Q: The target is a DUF892 family protein from Haloferacales, with this sequence: MLYDAADDPASLSTEELREAYEAQIRRAVERVGVETAAERTGVDESDVAAVADGPAPELRLEDAAELAALDGDAPDAETIVLEVRDHLLLGMTTGVLDVDTIASNVDLDLSGQEIQQAIEGRSAMTLHELAAIQRYIEERNDR

The starting minibinder is: MEKFFEVAKELIELLEELGAEEVEEFYEEYEELRESEDFEDLMEFAIELFKEAFENLKELRRNGESTGDLFKEFRRVFREFQRAYFEYIEENQ

Modelled complex:
Amino acid sequence: MLYDAADDPASLSTEELREAYEAQIRRAVERVGVETAAERTGVDESDVAAVADGPAPELRLEDAAELAALDGDAPDAETIVLEVRDHLLLGMTTGVLDVDTIASNVDLDLSGQEIQQAIEGRSAMTLHELAAIQRYIEERNDR
Amino acid sequence: MEKFFEVAKELIELLEELGAEEVEEFYEEYEELRESEDFEDLMEFAIELFKEAFENLKELRRNGESTGDLFKEFRRVFREFQRAYFEYIEENQ
């Protein structure tokens, strides 16, 4: 879920990849409706409505995972988050990319330390930030 | 170099616990790499093992099998590898 939303993230813009995440989330939310999704997940109803309508670049990864987990075929939210983070870390290792390199090459207002914290789950990461980081890692690994 | 061989061996053991069919072939390549000590080949091998293990874990979960302890082991070994790898790169700049 989420990290596998697009077949070829390297070929997409950050916005296009984020839209692919949102499409997966929207599909899951539409199964039960916005109000029910908010009740079941505890995600703020205004945030659920925002991703259902799109765009929702500031939606947190943990909230996105809770919503995506409403899909009957999806793993639980904790598993989704862990798989996303494992995917990023594996891509960084494959491409010999440290967080300072990522910080220098993505258009985010984040230091390498802040990116490290987000990937480790010690600070929040938004869908926009996830898309920018994932897209860059995938593009570097295609070279 | 010794840490990377330890990581590769732990990964093959994990793949064995996951029921991967190619385990004997992985051990054979591991032994060849211990003799050659080619760093680039060892890194490519370790990365292939991580990718294989990640796919096996996802498949077991999709089939409804309990994988939580095995995912925890995967993450432990991966963090060990990542730490060792970036230390090696930093020392060899």
């Amino acid at each position: 879920m989420l990290y596998d939303a697009a077949d070829d993230p390297a070929s997409l813009s950050t916005e296009e990849l984020r839209e692919a995440y949102e499409a997966q989330i929207r599909r899951a939310v539409e199964r039960v409706g916005v109000e029910t999704a908010a009740e079941r997940t505890g995600v703020d109803e205004s945030d659920v409505a925002a991703v259902a309508d799109g765009p929702a670049p500031e939606l947190r990864l943990e909230d996105a995972a809770e919503l995506a987990a409403l899909d009957g075929d999806a793993p639980d939210a904790e598993t989704i988050v862990l798989e996303v983070r494992d995917h990023l870390l594996l891509g960084m290792t494959t491409g010999v990319l440290d967080v300072d390199t990522i910080a220098s090459n993505v258009d985010l207002d984040l230091s390498g330390q802040e990116i490290q914290q987000a990937i480790e789950g010690r600070s929040a990461m938004t869908l926009h930030e996830l898309a920018a980081i994932q897209r860059y890692i995938e593009e570097r690994n295609d070279r | 170099m010794e840490k990377f061989f330890e990581v590769a061996k732990e990964l093959i053991e994990l793949l064995e616990e996951l029921g991967a069919e190619e385990v004997e072939e992985f051990y054979e390549e591991y032994e060849e790499l211990r003799e050659s000590e080619d760093f680039e080949d060892l890194m490519e091998f370790a990365i292939e093992l991580f990718k294989e293990a990640f796919e096996n874990l996802k498949e077991l979960r999709r089939n409804g099998e309990s994988t939580g302890d095995l995912f925890k082991e995967f993450r432990r070994v991966f963090r060990e590898f990542q730490r060792a790898y970036f230390e090696y790169i930093e020392e060899n700049q």

A: Every structure and binding outcome here comes from computation, not experiment.

Q: What does R61→Q do in binder helix 3?

A: The start has no reliable placement on the target, so R61 has no known partners. Predicted binding is reduced, and the placement stays uncertain, leaving no contacts to explain why.

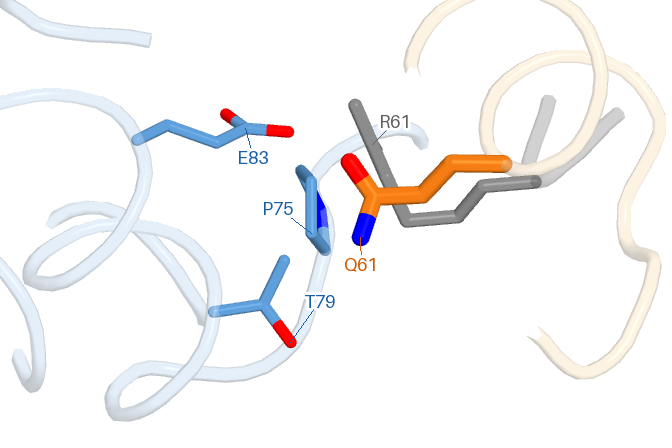
R61→Q near target P75, T79 and E83, with the old side chain gray, the new orange and target residues blue. Each close-up shows one of several predicted models, with close polar atoms joined by dashes; the text goes by what most predictions agree on, which may be fewer bonds.

Q: And R61→Q + F86→L, which adds a swap in helix 4?

A: Neither old residue has dependable contacts. The pair is disfavored by the calculation and remains undocked, so the start is still the reference.

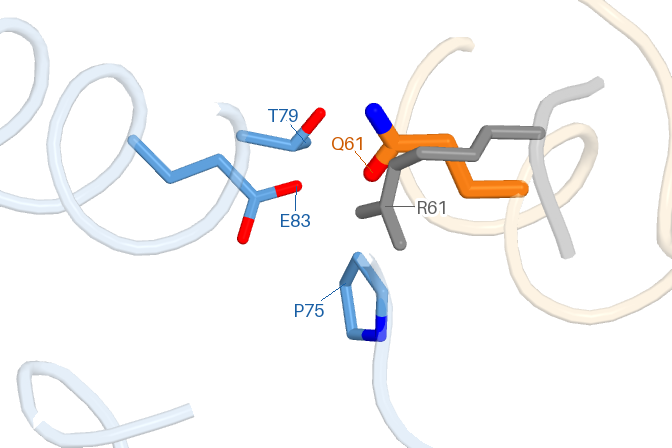
R61→Q with target P75, T79 and E83.

Q: What about R79→L in helix 4, where the arginine's partners are also unknown?

A: Computed binding goes up, making this the reference. The binder now settles on the target, its new leucine grazing target L89. A nonpolar neighbor probably suits L89 better than a charged one.

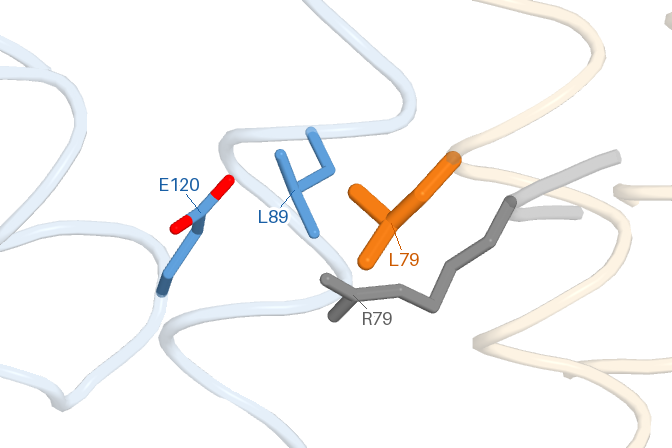
R79→L with target L89 and E120.

Q: Binder I47 now rests on target T93, and binder F71 on target L82 and D86. What about I47→V + F71→M?

A: Predicted affinity decreases, and the docking becomes uncertain again. Both swaps remove bulk, which may weaken the packing, but their effects cannot be separated here.

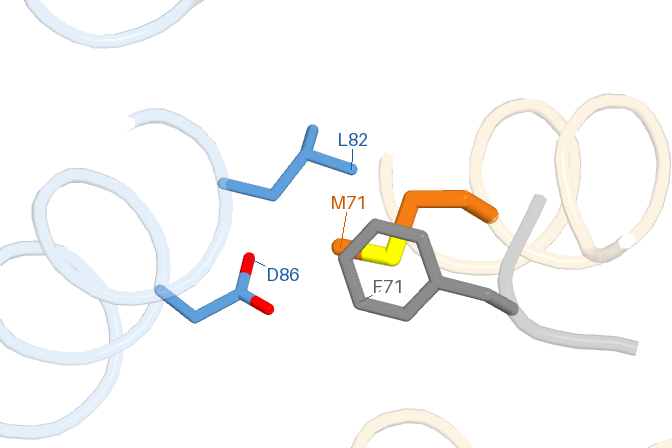
F71→M with target L82 and D86.

Q: Binder F78 lies against target L89 and T93. How does F78→L fare?

A: Predicted binding is greatly improved, and this becomes the reference. Leucine keeps both partners and adds target L90. Binder F54 and K58 reach target Y3, and binder F74 meets target D86. The smaller side chain may let the helices seat more snugly.

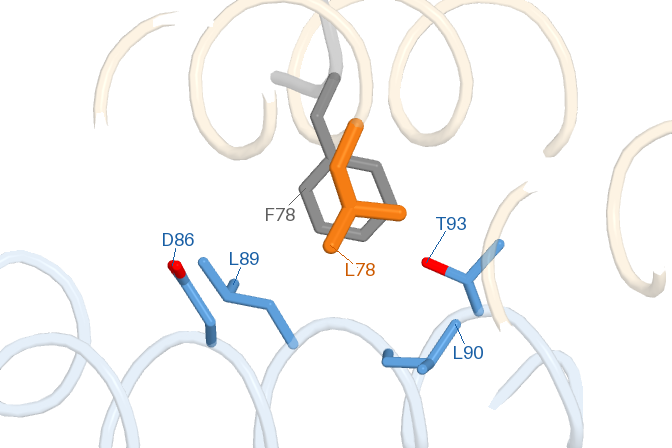
F78→L with target D86, L89, L90 and T93.

Q: Binder L79 touches target L89, while binder F86 covers target T93, V96, L97 and D98. What does L79→N + F86→Y do?

A: Computed binding goes down sharply. Asparagine only brushes L89. Tyrosine hydrogen-bonds to the L97 backbone and keeps D98, but leaves T93 and V96. Lost nonpolar packing at either site could be responsible.

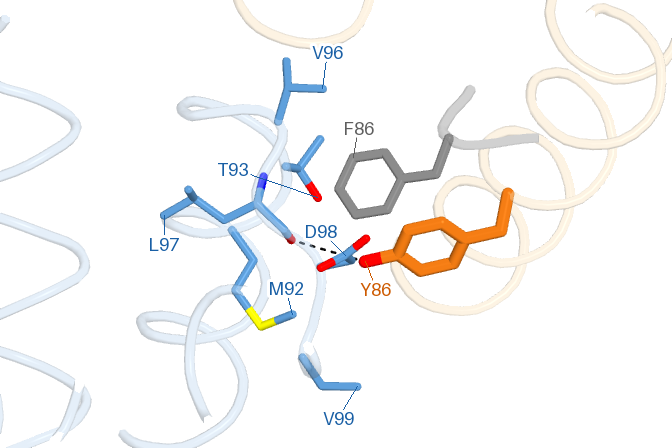
F86→Y with target M92, T93 and V96 through V99.

Q: Binder F54 contacts target Y3, E83, D86, H87 and L90. Binder R75 touches target R85 and forms a salt bridge with D86. What about F54→K + R75→N?

A: The calculation disfavors it. Lysine retains only H87, through a hydrogen bond, while asparagine touches target L82 and hydrogen-bonds to D86. These bonds may not repay the loss of the ring's broad coverage.

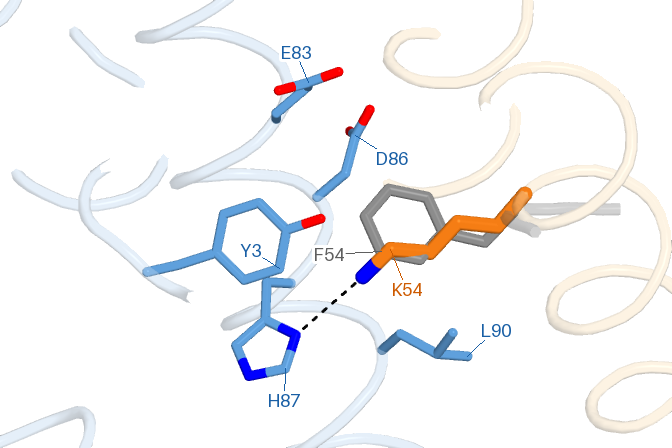
F54→K with target Y3, E83, D86, H87 and L90.

Q: In helix 3, I47 sits on target T93 and T94, and F50 skims target L90. How does I47→Y + F50→N do?

A: It is predicted to be very damaging. The binder shifts, with tyrosine on L90 and T94 and asparagine only loosely near the target. Binder K51 and L78 both lose L90, suggesting that the reshaped helix face fits poorly.

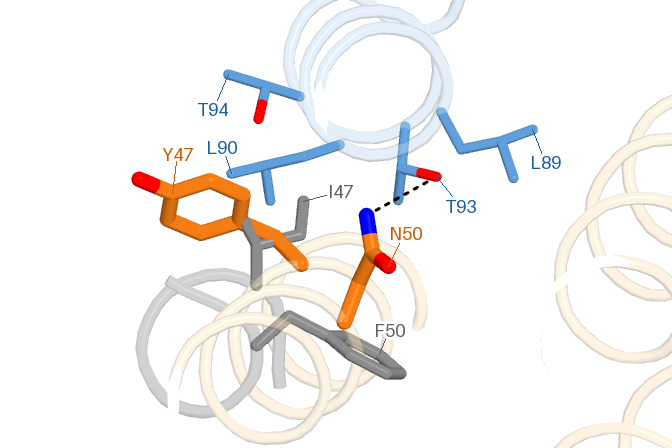
I47→Y + F50→N with target L89, L90, T93 and T94.

Q: Binder F71 leans on target E83 in this reference. What does F71→Y do?

A: Predicted affinity decreases steeply. Tyrosine touches target E83 and D86, while binder F86 loses target T93. The added hydroxyl may be hard to accommodate, though the contacts do not settle this.

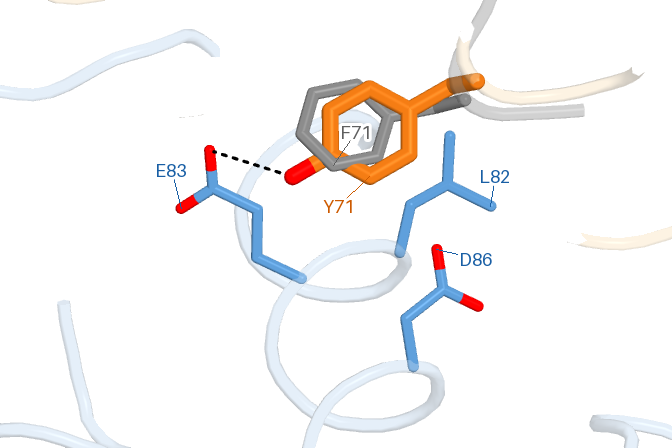
F71→Y with target L82, E83 and D86.

Q: Binder R61 touches target P75 and T79 and makes a salt bridge with E83. What about R61→E?

A: Predicted binding is essentially unchanged, and the reference stays. Glutamate keeps P75 and T79 but puts a like charge near E83. The salt bridge seems dispensable, or new contacts compensate, such as a hydrogen bond from binder R75 to the target E120 backbone.

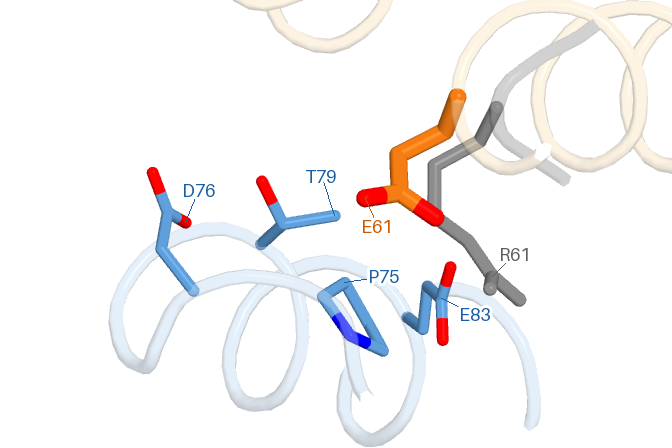
R61→E with target P75, D76, T79 and E83.

Q: What about F86→Y alone, replacing the ring that covers target T93 and V96 through D98?

A: It is strongly disfavored by the calculation. Tyrosine keeps only D98, and binder I89 loses V96. This swap suffices for a large drop, perhaps because the hydroxyl draws the ring off a mostly nonpolar patch.

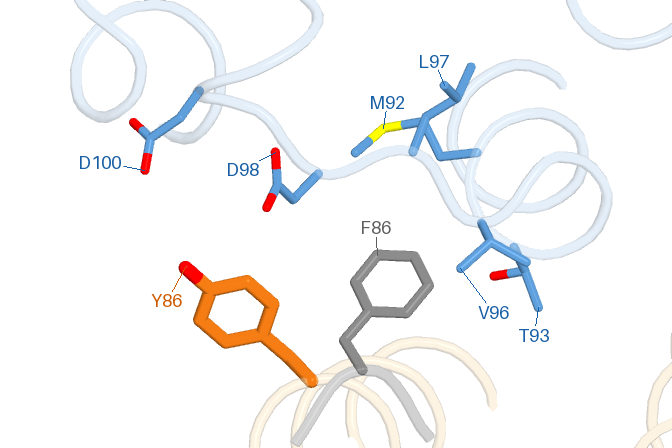
F86→Y with target M92, T93, V96, L97, D98 and D100.

Q: Binder K58 hydrogen-bonds to target Y3 and touches E83. Binder Q82 hydrogen-bonds to target T93 and the L89 backbone. What does K58→W + Q82→I do?

A: Computed binding goes far down, and no dependable docking remains. Isoleucine cannot make glutamine's hydrogen bonds, and tryptophan may crowd its site. Either could matter.

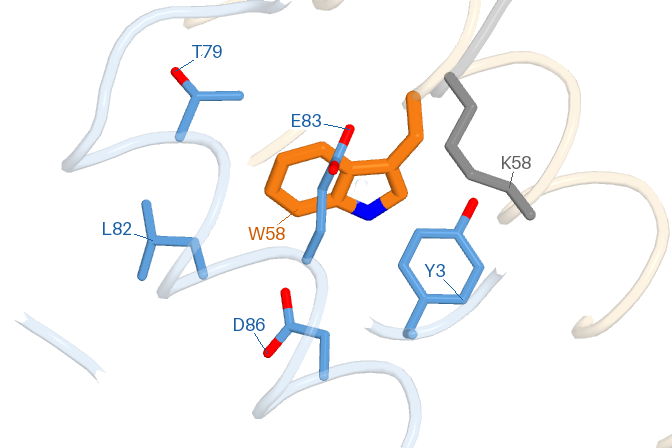
K58→W with target Y3, T79, L82, E83 and D86.

Q: Binder Y85 touches target V96, beside F86 on its patch. What about Y85→K + F86→M?

A: Predicted binding is much reduced. Lysine keeps V96 and hydrogen-bonds to the target T93 backbone, but methionine holds only D98. As with tyrosine, lost coverage at position 86 is a plausible cause, though it is not isolated here.

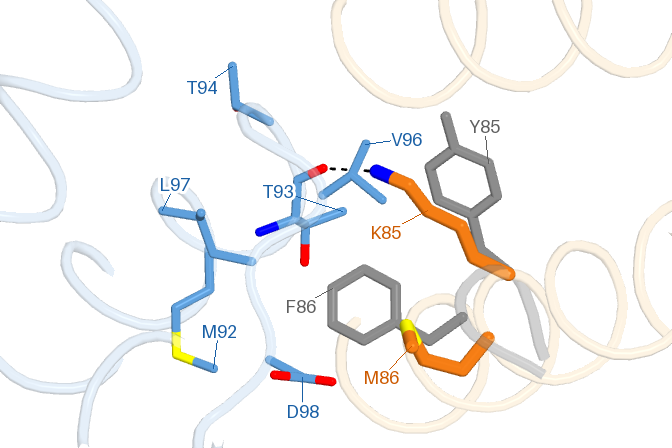
Y85→K + F86→M with target M92 through T94 and V96 through D98.

Q: Binder L78 meets target L89, L90 and T93, while binder A84 has no lasting contact. How does L78→F + A84→V fare?

A: The pair is predicted to be highly damaging. Valine stays clear of the target and phenylalanine keeps leucine's partners, but binder I47, L79 and Q82 all lose contacts. Together with the earlier F78→L result, this suggests the ring is too bulky.

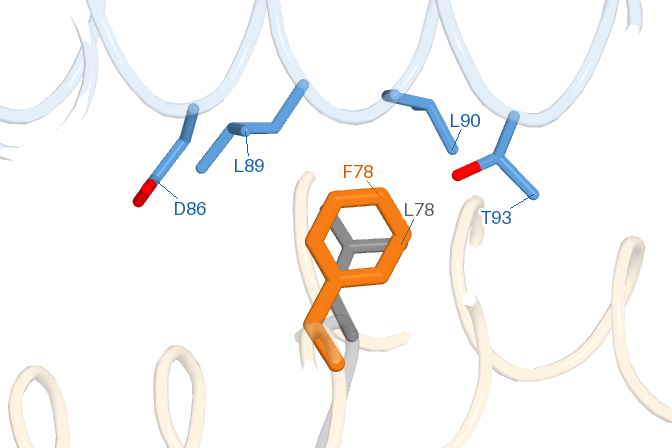
L78→F with target D86, L89, L90 and T93.

Q: What about I47→N + F54→L, changing the isoleucine on target T93 and T94 and the ring spanning target Y3 to L90?

A: Predicted affinity decreases greatly, and the binder's position becomes unclear. Helix 3 probably needs the nonpolar bulk of one or both.

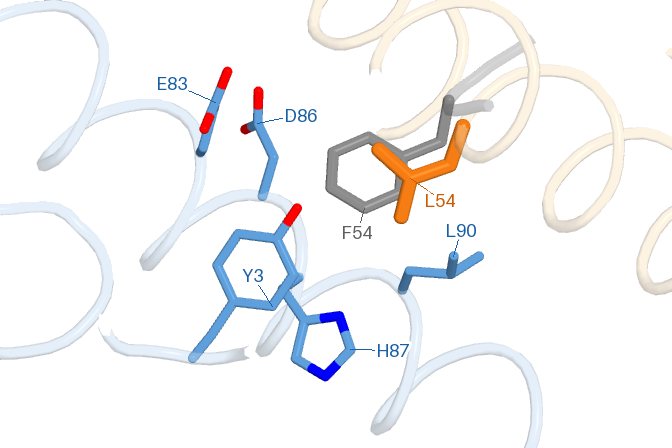
F54→L with target Y3, E83, D86, H87 and L90.

Q: What does Q82→H do, given glutamine's hydrogen bonds to target T93 and the L89 backbone?

A: The calculation strongly disfavors it. Histidine still bonds to T93 and touches target L89 and M92, but the backbone bond goes, as do contacts from binder K51, F54 and F86. A rigid ring probably cannot match glutamine's geometry.

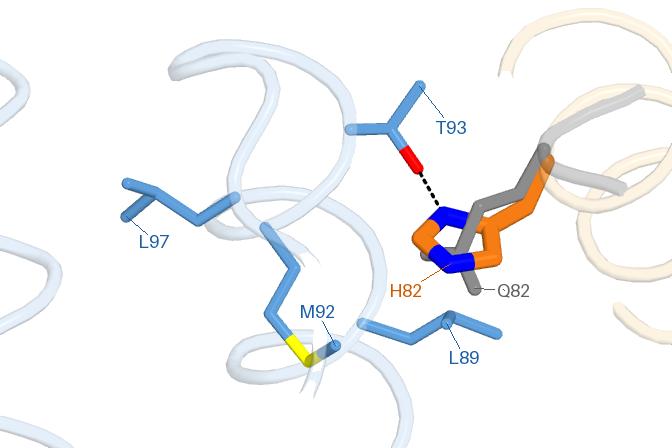
Q82→H with target L89, M92, T93 and L97.

Q: And F71→M alone, replacing the ring on target E83?

A: Computed binding goes down. Methionine touches target L82 instead. Since tyrosine also fares poorly, this site seems to prefer a flat, fully nonpolar ring.

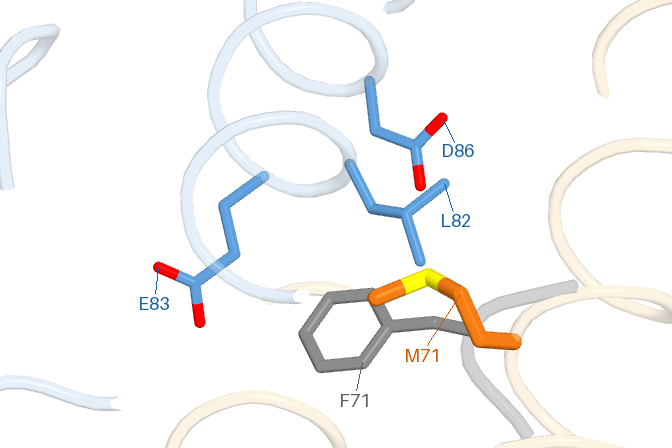
F71→M with target L82, E83 and D86.

Q: What about I47→V alone, against target T93 and T94?

A: Predicted binding is sharply reduced. Valine hardly reaches either threonine, binder Q82 loses its hydrogen bonds, and binder F86 leaves T93. Isoleucine's extra carbon may help hold this whole region in place.

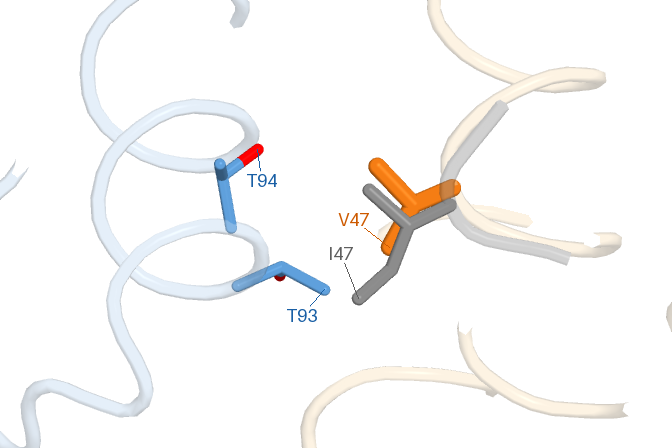
I47→V with target T93 and T94.

Q: In helix 4, G68 has no stable contact, while R75 touches target R85 and pairs with D86. What does G68→V + R75→E do?

A: It is predicted to be advantageous and becomes the reference. Valine rests on target E78 and L82. Glutamate touches target L89, though it sits near the like-charged D86. Binder F71 gains target T79 and L82, and binder K72 forms a salt bridge with target E78, while binder F54 loses target Y3. Added packing may outweigh the charge mismatch, but neither swap can be credited alone.

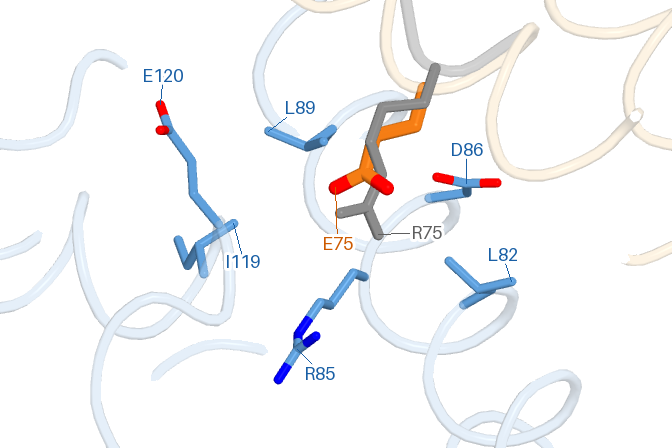
R75→E with target L82, R85, D86, L89, I119 and E120.

Q: Which design is best overall?

A: The one carrying R79→L, F78→L and G68→V + R75→E. Its predicted binding is far better than the start's, and its modelled interface is confident. Its sequence is: MEKFFEVAKELIELLEELGAEEVEEFYEEYEELRESEDFEDLMEFAIELFKEAFENLKELRRNGESTVDLFKEFERVLLEFQRAYFEYIEENQ

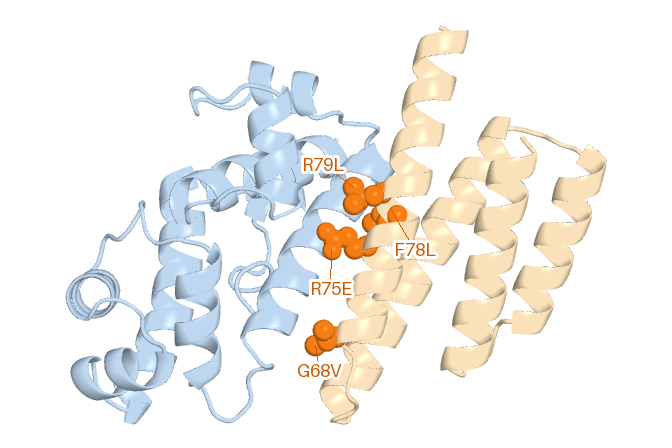
The final complex, with the target pale blue, the binder pale orange and side chains differing from the start as orange spheres.

Q: What does this target want from a binder?

A: The predictions favor close, mostly nonpolar packing from binder helices 3 and 4 along the target helix running from E78 to T94 and the loop after it. Target L89, L90 and T93 suit leucines at binder positions 78 and 79, with I47 against target T93 and T94. Binder Q82 supplies hydrogen bonds within that patch.

Phenylalanine is favored at binder 71, near target L82 and E83, and at 86, over target V96 and L97. It is probably also preferred at 54, although that position is only changed in pairs. V68 and E75 are favored together, and the salt bridges from binder R61 and R75 appear expendable.

The calculations argue against a ring at binder 78, a shorter side chain at 47, histidine at 82, methionine at 71, and tyrosine at 71 or 86.